# Side-chain replacements in an antibody against a Bradyrhizobium alpha/beta hydrolase

The target was an alpha/beta hydrolase from Bradyrhizobium, or possibly one domain of it: MPDCVIVRAHGTQLDLLREEASRIARAAKIDWSIERADEGAHFCFENAEAKKAFVTICKHFDMPHRDA

The starting antibody Fv, numbered sequentially along each chain, was: VH: EVQLVQSGAEVKKPGASVKVSCKASGYTLTDYIMHWVRQAPGQGLEWIGGIYLKADIIKYRQKFQGRVTMTADTSTSTVYMELSSLRSEDTAVYYCARVDPGPYGGPFLGGLGVWGQGTLVTVSS VL: DVQVTQSPSSLSASVGDRVTITCRSSQSLLVGVFSEALSWYLHKPGKAPQLLIYEASTRASGVPDRFSGSGSGTDFTLTISSLQPEDFATYYCMQVIKLPYTFGQGTKVEIK

Predicted complex (target, then binder):
């Protein structure tokens, strides 16, 4: 999936971000994925608009994030 | 049945602190974001900060950073907002309000659907 | 900070009139392709604010059908299709796209 963001989140905050990614993807009717790596969790979306929505949520959580 | 009930009006001198309580009933406090909003006489509404206990998130508007503290007691379903170093311009009605999640925005981007009755804080010499 | 500006600051209208209030944001409030991070509130002296509209166009539970919200991006409108005596109040829009959350300056609606 082409539109990814890397988030350094753990525990409950990571679980809530998974819930948010799922909600965004369901509303946008697209697929998403998550993969853990050394630099953080990779949240990937089928389109850029869903990624932008997810980044907005990360900013509400004040979560360290960057494009992949 | 969902209610927010706030503590009573307070009169304070400049330099003092005030702690306003907001008791929630009819829902699980930790599952919803609560914001604090104030209105000074003759002014509009101003966001102070918010708390989301499930996510362990507390955020304050920058102008209040260092003077405001939000805490919660989940056993009594109560959130507290404490504002220190009070000034006359802090005279306002203070509200707690719960975010009702939107169909698309989840818990963050909804509207403030449930409000406390307000607490008048008067700061005067 | 994201600023939201309401127009007009005040208005006078008669019962039965269609009233429109606008809210303009300094930045887009669109969240992806499916949500607008804007809400509308009614506030009467001595009472708590009341949510009317959230996500730009979703009417809150119990809010009469005469209230509707529309718009996207940076330009939003609250419409009261037929003003009632109980609708005199100050109306506020609020953006929730970015911290700090901000309200418009308010629009006072006076009933003649």
């Amino acid at each position: 999936m082409p539109d990814c963001v890397i988030v350094r989140a753990h525990g409950t905050q990571l679980d809530l971000l998974r819930e948010e990614a799922s909600r965004i993807a369901r509303a946008a009717k697209i697929d998403w994925s998550i993969e853990r790596a050394d630099e953080g969790a990779h949240f990937c979306f089928e389109n850029a608009e869903a990624k932008k929505a997810f980044v907005t949520i990360c900013k509400h959580f004040d979560m360290p994030h960057r494009d992949a | 049945e969902v209610q927010l009930v706030q503590s009573g009006a307070e009169v304070k001198k400049p330099g003092a602190s005030v702690k306003v309580s907001c008791k929630a009933s009819g829902y699980t406090l930790t599952d919803y974001i609560m914001h604090w909003v104030r209105q000074a006489p003759g002014q509009g509404l101003e966001w102070i900060g918010g708390i989301y206990l499930k996510a362990d998130i507390i955020k304050y508007r920058q102008k209040f950073q260092g003077r405001v503290t939000m805490t919660a007691d989940t056993s009594t379903s109560t959130v507290y907002m404490e504002l220190s170093s009070l000034r006359s311009e802090d005279t306002a009605v203070y509200y707690c309000a719960r975010v009702d999640p939107g169909p698309y925005g989840g818990p963050f981007l909804g509207g403030l659907g449930v409000w406390g009755q307000g607490t008048l804080v008067t700061v005067s010499s | 900070d994201v600023q939201v500006t309401q127009s007009p600051s005040s208005l006078s209208a008669s019962v039965g009139d269609r009233v429109t209030i606008t809210c303009r944001s300094s930045q887009s409030l669109l969240v992806g392709v499916f949500s607008e991070a804007l809400s509308w509130y009614l506030h009467k002296p001595g009472k708590a604010p009341q949510l009317l509209i959230y996500e730009a166009s979703t009417r809150a539970s119990g809010v009469p059908d005469r209230f509707s919200g529309s718009g996207s991006g940076t330009d939003f409108t609250l419409t009261i299709s037929s003003l009632q005596p109980e609708d005199f109040a100050t109306y506020y829009c609020m953006q929730v796209i970015k911290l700090p959350y901000t309200f418009g300056q308010g629009t006072k609606v006076e009933i003649k």

All structures and binding effects here were computed, and it would take experiments to confirm them.

Variant 1. We begin in CDR-H3 with heavy-chain G106I, which put a branched, hydrophobic side chain where a glycine had only grazed the target's R23. Predicted binding after this replacement deteriorated sharply, and the starting design remained the running best. The complex could not be modelled reliably, so no new contacts were available to explain the loss. Isoleucine restricts a backbone far more than glycine does, which may have mattered in this particular background.

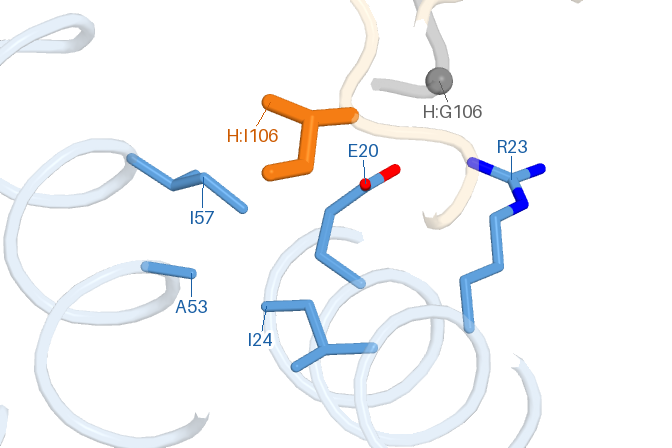
Heavy-chain G106I, with the old residue in gray, the new one in orange, and target E20, R23, I24, A53 and I57 in blue. These views use one predicted model apiece and draw its polar contacts as dashes; the text counts only contacts that most of the models share.

Variant 2. In the same loop, heavy-chain F108Y added a hydroxyl to a ring that lay against target I57, H60 and F61. Under this variant, interaction with the target was predicted to be disfavoured, so phenylalanine stayed. The tyrosine still met target I57 and F61 but exchanged H60 for E20, while light-chain F34 lost its contact with target I24. This largely hydrophobic patch probably could not take a polar group without some rearrangement.

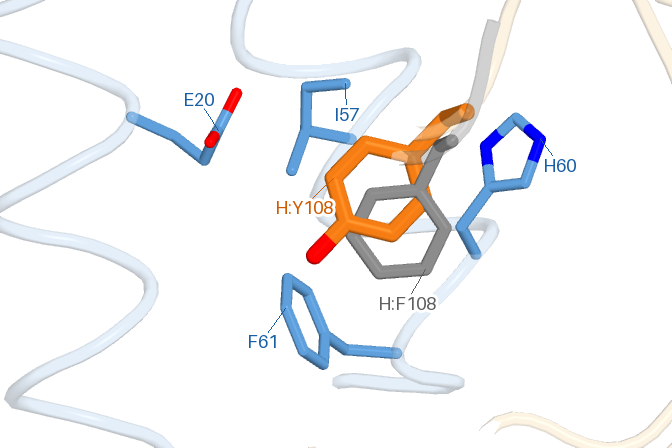
Heavy-chain F108Y beside target E20, I57, H60 and F61.

Variant 3. Heavy-chain P107L replaced the neighbouring proline, which rested against target E20. With leucine engineered in, the antibody was expected to be a looser partner, and the replacement was dropped. Its position on the target was too uncertain to interpret. Proline's ring constrains the backbone, so one possibility is that it had helped hold CDR-H3 in shape.

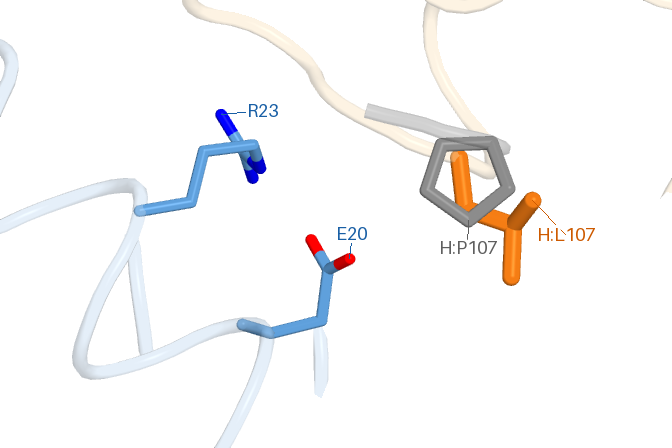
Heavy-chain P107L with target E20 and R23.

Variant 4. Over in CDR-H2, heavy-chain I57F put an aromatic ring in place of an isoleucine that leaned on target F61. What this did to computed binding, relative to the running best, was reduce it, and isoleucine was retained. No dependable geometry emerged. Two aromatic rings can pair well, but they need the right spacing and angle, which this site may not have offered.

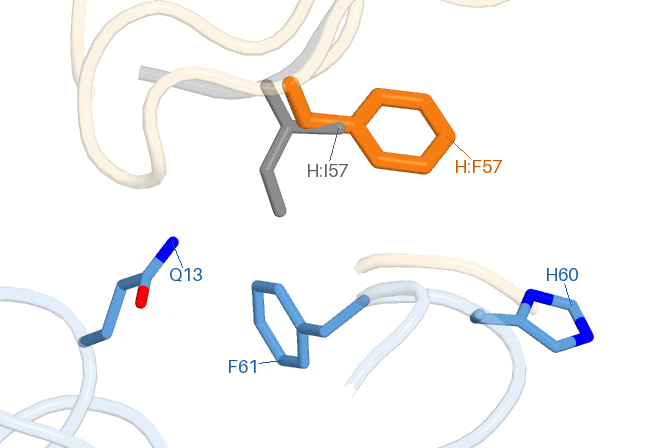
Heavy-chain I57F near target Q13, H60 and F61.

Variant 5. Light-chain I97F made the same exchange in CDR-L3, at a residue whose backbone was hydrogen-bonded to target H60. Assessed against the target, it showed a predicted loss in affinity and was set aside. The model left the new contacts unresolved. A backbone bond needs no particular side chain, but a bulkier one could have shifted the loop that presented it.

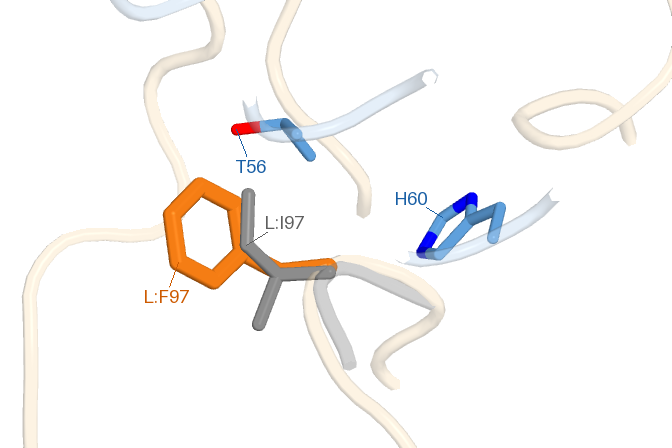
Light-chain I97F with target T56 and H60.

Variant 6. Back in CDR-H3, heavy-chain L109Y swapped a leucine lying against target H60 for a larger, partly polar ring. Modelled binding after the replacement deteriorated greatly, leaving the starting design as the running best. Again there was no trustworthy structure to inspect. Crowding was a plausible cause, since heavy-chain F108 and light-chain V96, I97 and Y101 already converged on that histidine.

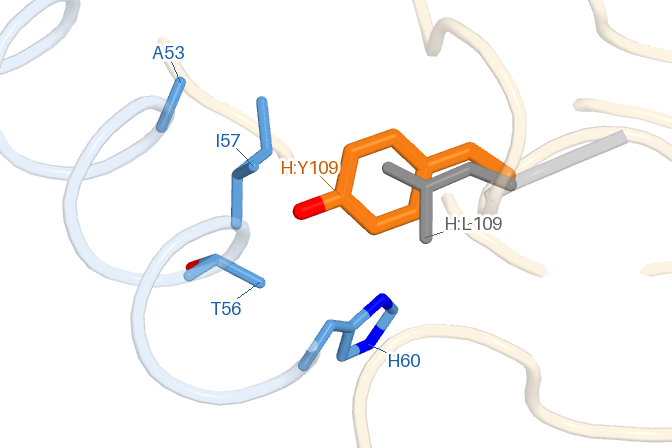
Heavy-chain L109Y alongside target A53, T56, I57 and H60.

Variant 7. In CDR-L1, light-chain G32P replaced a glycine that just brushed target E49 and A53. Under this variant, interaction was predicted to be strongly favoured, and it became the running best. The proline settled against target K52 and A53, and the heavy chain's contacts shifted too. Heavy-chain K54 left target L16 for a salt bridge with E19. Heavy-chain A55 picked up target L16 and moved its backbone hydrogen bond from Q13 to T12, while heavy-chain K59 lost its packing against target D62. Proline probably both stiffened the loop and gave it a surface to lay against the helix, though the distant adjustments may also have contributed.

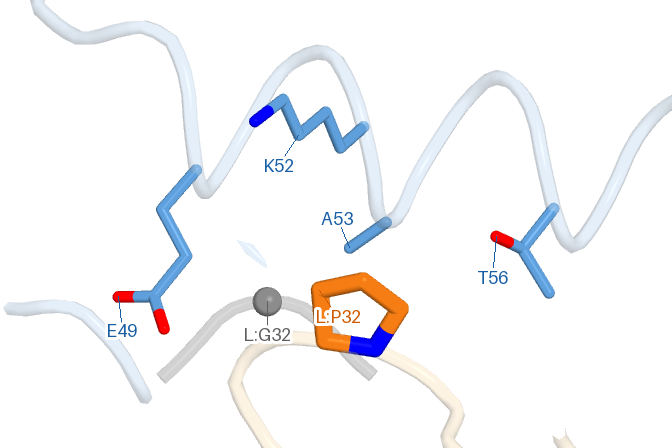
Light-chain G32P with target E49, K52, A53 and T56.

Variant 8. Heavy-chain G106I was then made in the design carrying that proline, where the CDR-H3 glycine lightly touched target E20 and R23. With isoleucine built in, the antibody was predicted to be a tighter partner, and this became the running best. The new side chain lay against target R23, and heavy-chain I33 and Y52 both gained contact with target F61. Heavy-chain Y104 gave up its hydrogen bond to target E20 and its packing against R23, but took over from heavy-chain G105 in bonding to R23 through the backbone. Arginine's hydrocarbon stem likely suited the isoleucine. Notice that the same replacement had fared very badly in variant 1: its effect depended on light-chain G32P, the only difference between the two backgrounds.

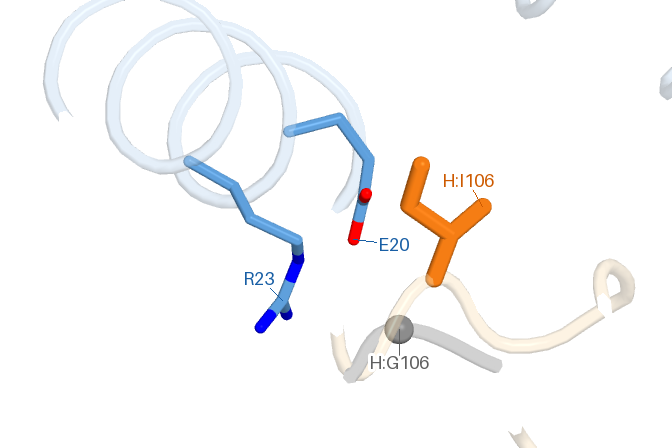
Heavy-chain G106I beside target E20 and R23.

Variant 9. Light-chain V33I added one carbon to a CDR-L1 valine nestled among target A27, A28, E49 and A53. What this did to predicted binding was essentially nothing, so valine stayed. Isoleucine reached target A50, lost A28 and kept the others. It apparently traded one small hydrophobic contact for an equivalent one.

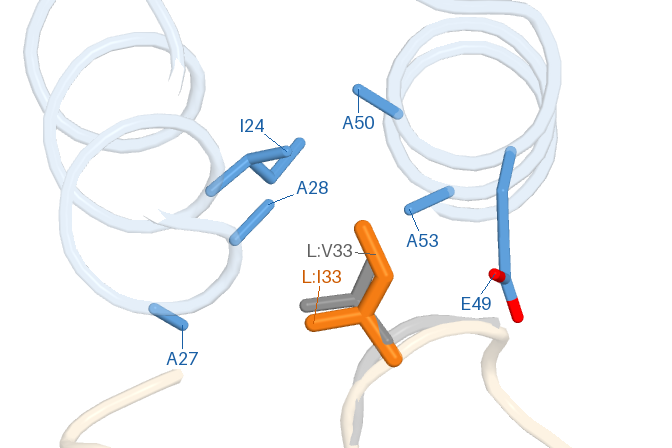
Light-chain V33I among target I24, A27, A28, E49, A50 and A53.

Variant 10. Heavy-chain Y104W enlarged a CDR-H3 residue that held target R23 through a backbone hydrogen bond. The computed result was no appreciable change in affinity, and the running best stood. Tryptophan preserved that bond and added contact with target A27. Presumably the extra contact was too modest to matter.

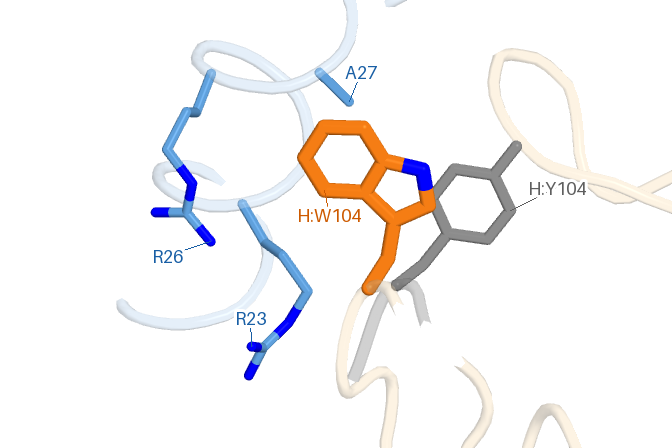
Heavy-chain Y104W near target R23, R26 and A27.

Variant 11. Heavy-chain I57N brought a polar amide to the CDR-H2 position that sat against target F61. Predicted binding after this replacement deteriorated, and it was not carried forward. Asparagine hydrogen-bonded to the backbone of target F61 in place of the packing. Heavy-chain K59 regained packing with target D62, but heavy-chain Y104 lost its bond to target R23, and light-chain P32 lost contact with target T56. Together with the phenylalanine result, this suggested a position suited to a medium-sized aliphatic side chain, for which a hydrogen bond was a poor substitute.

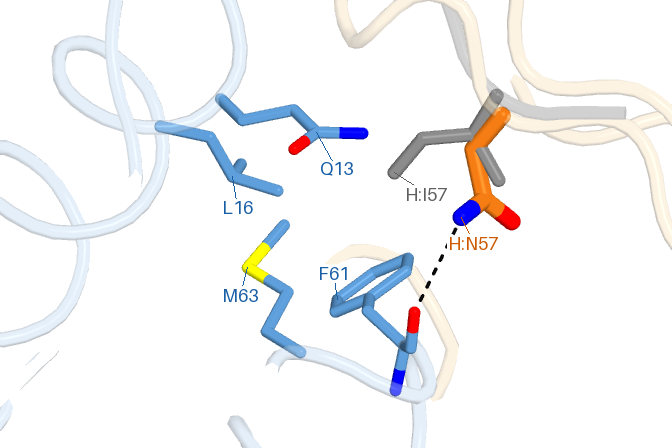
Heavy-chain I57N with target Q13, L16, F61 and M63.

Variant 12. In CDR-L3, light-chain L99M replaced a leucine that only skimmed target H60. Under this variant, interaction was computed to be favoured, making it the running best. Methionine made only glancing contact with target H60 and F61, and heavy-chain Y104 lost its backbone bond to target R23. These contacts did not explain the gain, although a flexible, unbranched side chain may have fitted the edge of the site more easily.

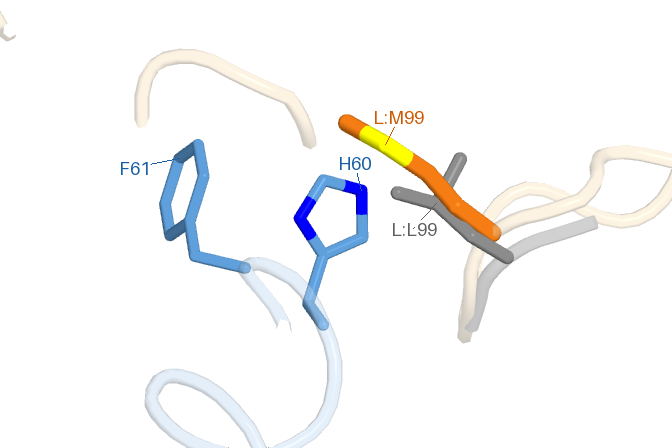
Light-chain L99M beside target H60 and F61.

Variant 13. Heavy-chain Y104S removed the ring from a tyrosine that by now made only marginal contact with target R23. With serine in place, the antibody was expected to be a practically unchanged partner, and tyrosine was kept. Serine touched R23 just as faintly. Since both a larger and a much smaller residue had been tolerated, this side chain probably contributed little.

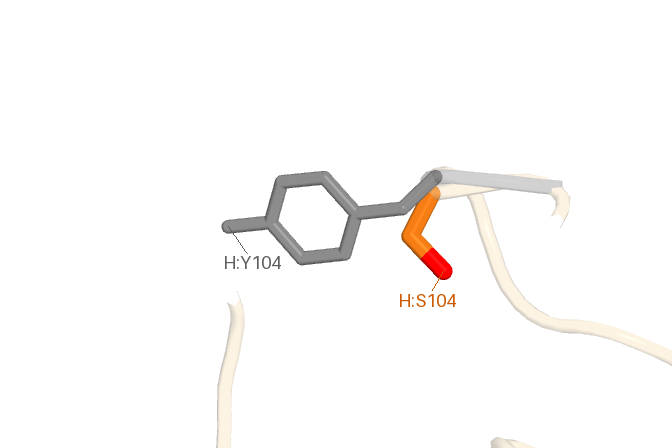
Heavy-chain Y104S, with no target residue near enough to be drawn.

Variant 14. Heavy-chain D56S removed a negative charge from CDR-H2, where the aspartate was hydrogen-bonded to target T12. Its effect on modelled binding, relative to the running best, was negligible, so aspartate remained. Serine also bonded to T12, which suggested that a small polar group sufficed and the charge was dispensable.

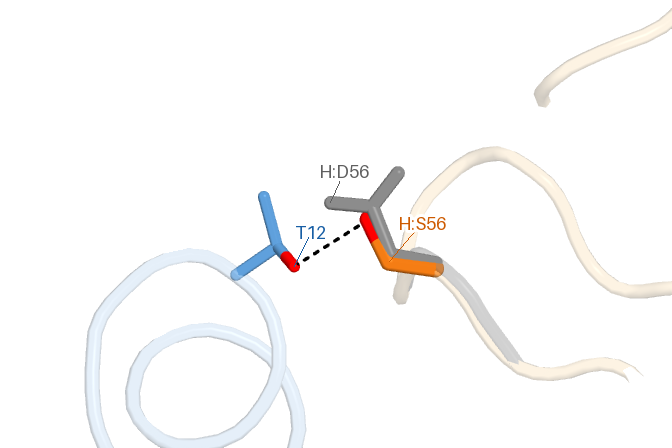
Heavy-chain D56S with target T12.

Variant 15. Heavy-chain G105Q placed a long, polar side chain at a CDR-H3 position that had scarcely reached target R23. Assessed against the target, it showed about the same predicted affinity and was not adopted. Glutamine lay against R23 and formed a backbone hydrogen bond to it. The cost of ordering a flexible side chain may have cancelled the benefit.

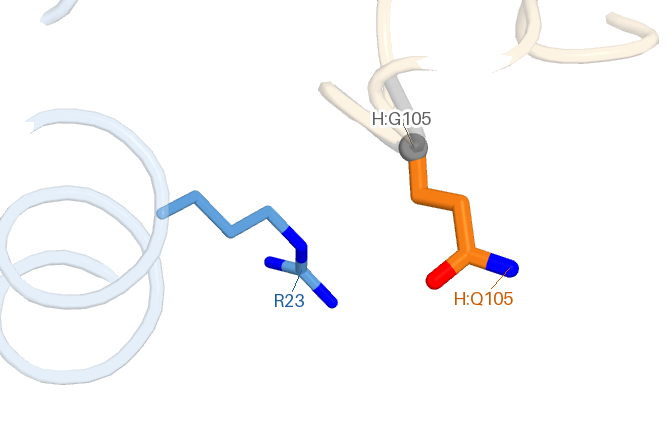
Heavy-chain G105Q with target R23.

The best design overall was variant 12, which combined light-chain G32P, heavy-chain G106I and light-chain L99M. It was predicted to bind far better than the start, through a confidently modelled interface.

Its sequence was: VH: EVQLVQSGAEVKKPGASVKVSCKASGYTLTDYIMHWVRQAPGQGLEWIGGIYLKADIIKYRQKFQGRVTMTADTSTSTVYMELSSLRSEDTAVYYCARVDPGPYGIPFLGGLGVWGQGTLVTVSS VL: DVQVTQSPSSLSASVGDRVTITCRSSQSLLVPVFSEALSWYLHKPGKAPQLLIYEASTRASGVPDRFSGSGSGTDFTLTISSLQPEDFATYYCMQVIKMPYTFGQGTKVEIK

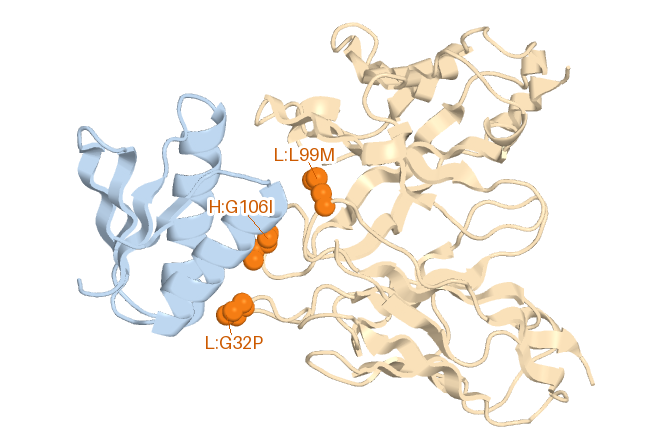
The whole final complex, with the target in pale blue, the antibody in pale orange and the side chains that differ from the start as orange spheres.

So what did this target want from a binder? The predictions favoured a close, mostly hydrophobic fit around its H60 and F61. Heavy-chain I33, Y52, I57, P107 and F108 surrounded the phenylalanine, while the light-chain V96 backbone and light-chain Y101 hydrogen-bonded to the histidine. Polar contacts flanked this centre, with heavy-chain K54 and K59 forming salt bridges to target E19 and D62, and either aspartate or serine at heavy-chain 56 bonding to target T12.

Along the target's helices, the predictions favoured proline at light-chain 32, with hydrophobic neighbours including valine or isoleucine at light-chain 33. They favoured isoleucine at heavy-chain 106, against target R23, only once that proline was present. They also preferred methionine to leucine at light-chain 99, for unclear reasons, and were indifferent to the extra contacts offered at heavy-chain 104 and 105.

The changes to avoid, on these predictions, were aromatic rings in place of heavy-chain I57, heavy-chain L109 or light-chain I97, added polarity at heavy-chain I57 or F108, and leucine in place of heavy-chain P107. Most of these were tried only in the starting design, and as heavy-chain G106I showed, a replacement's predicted effect could change with the rest of the antibody.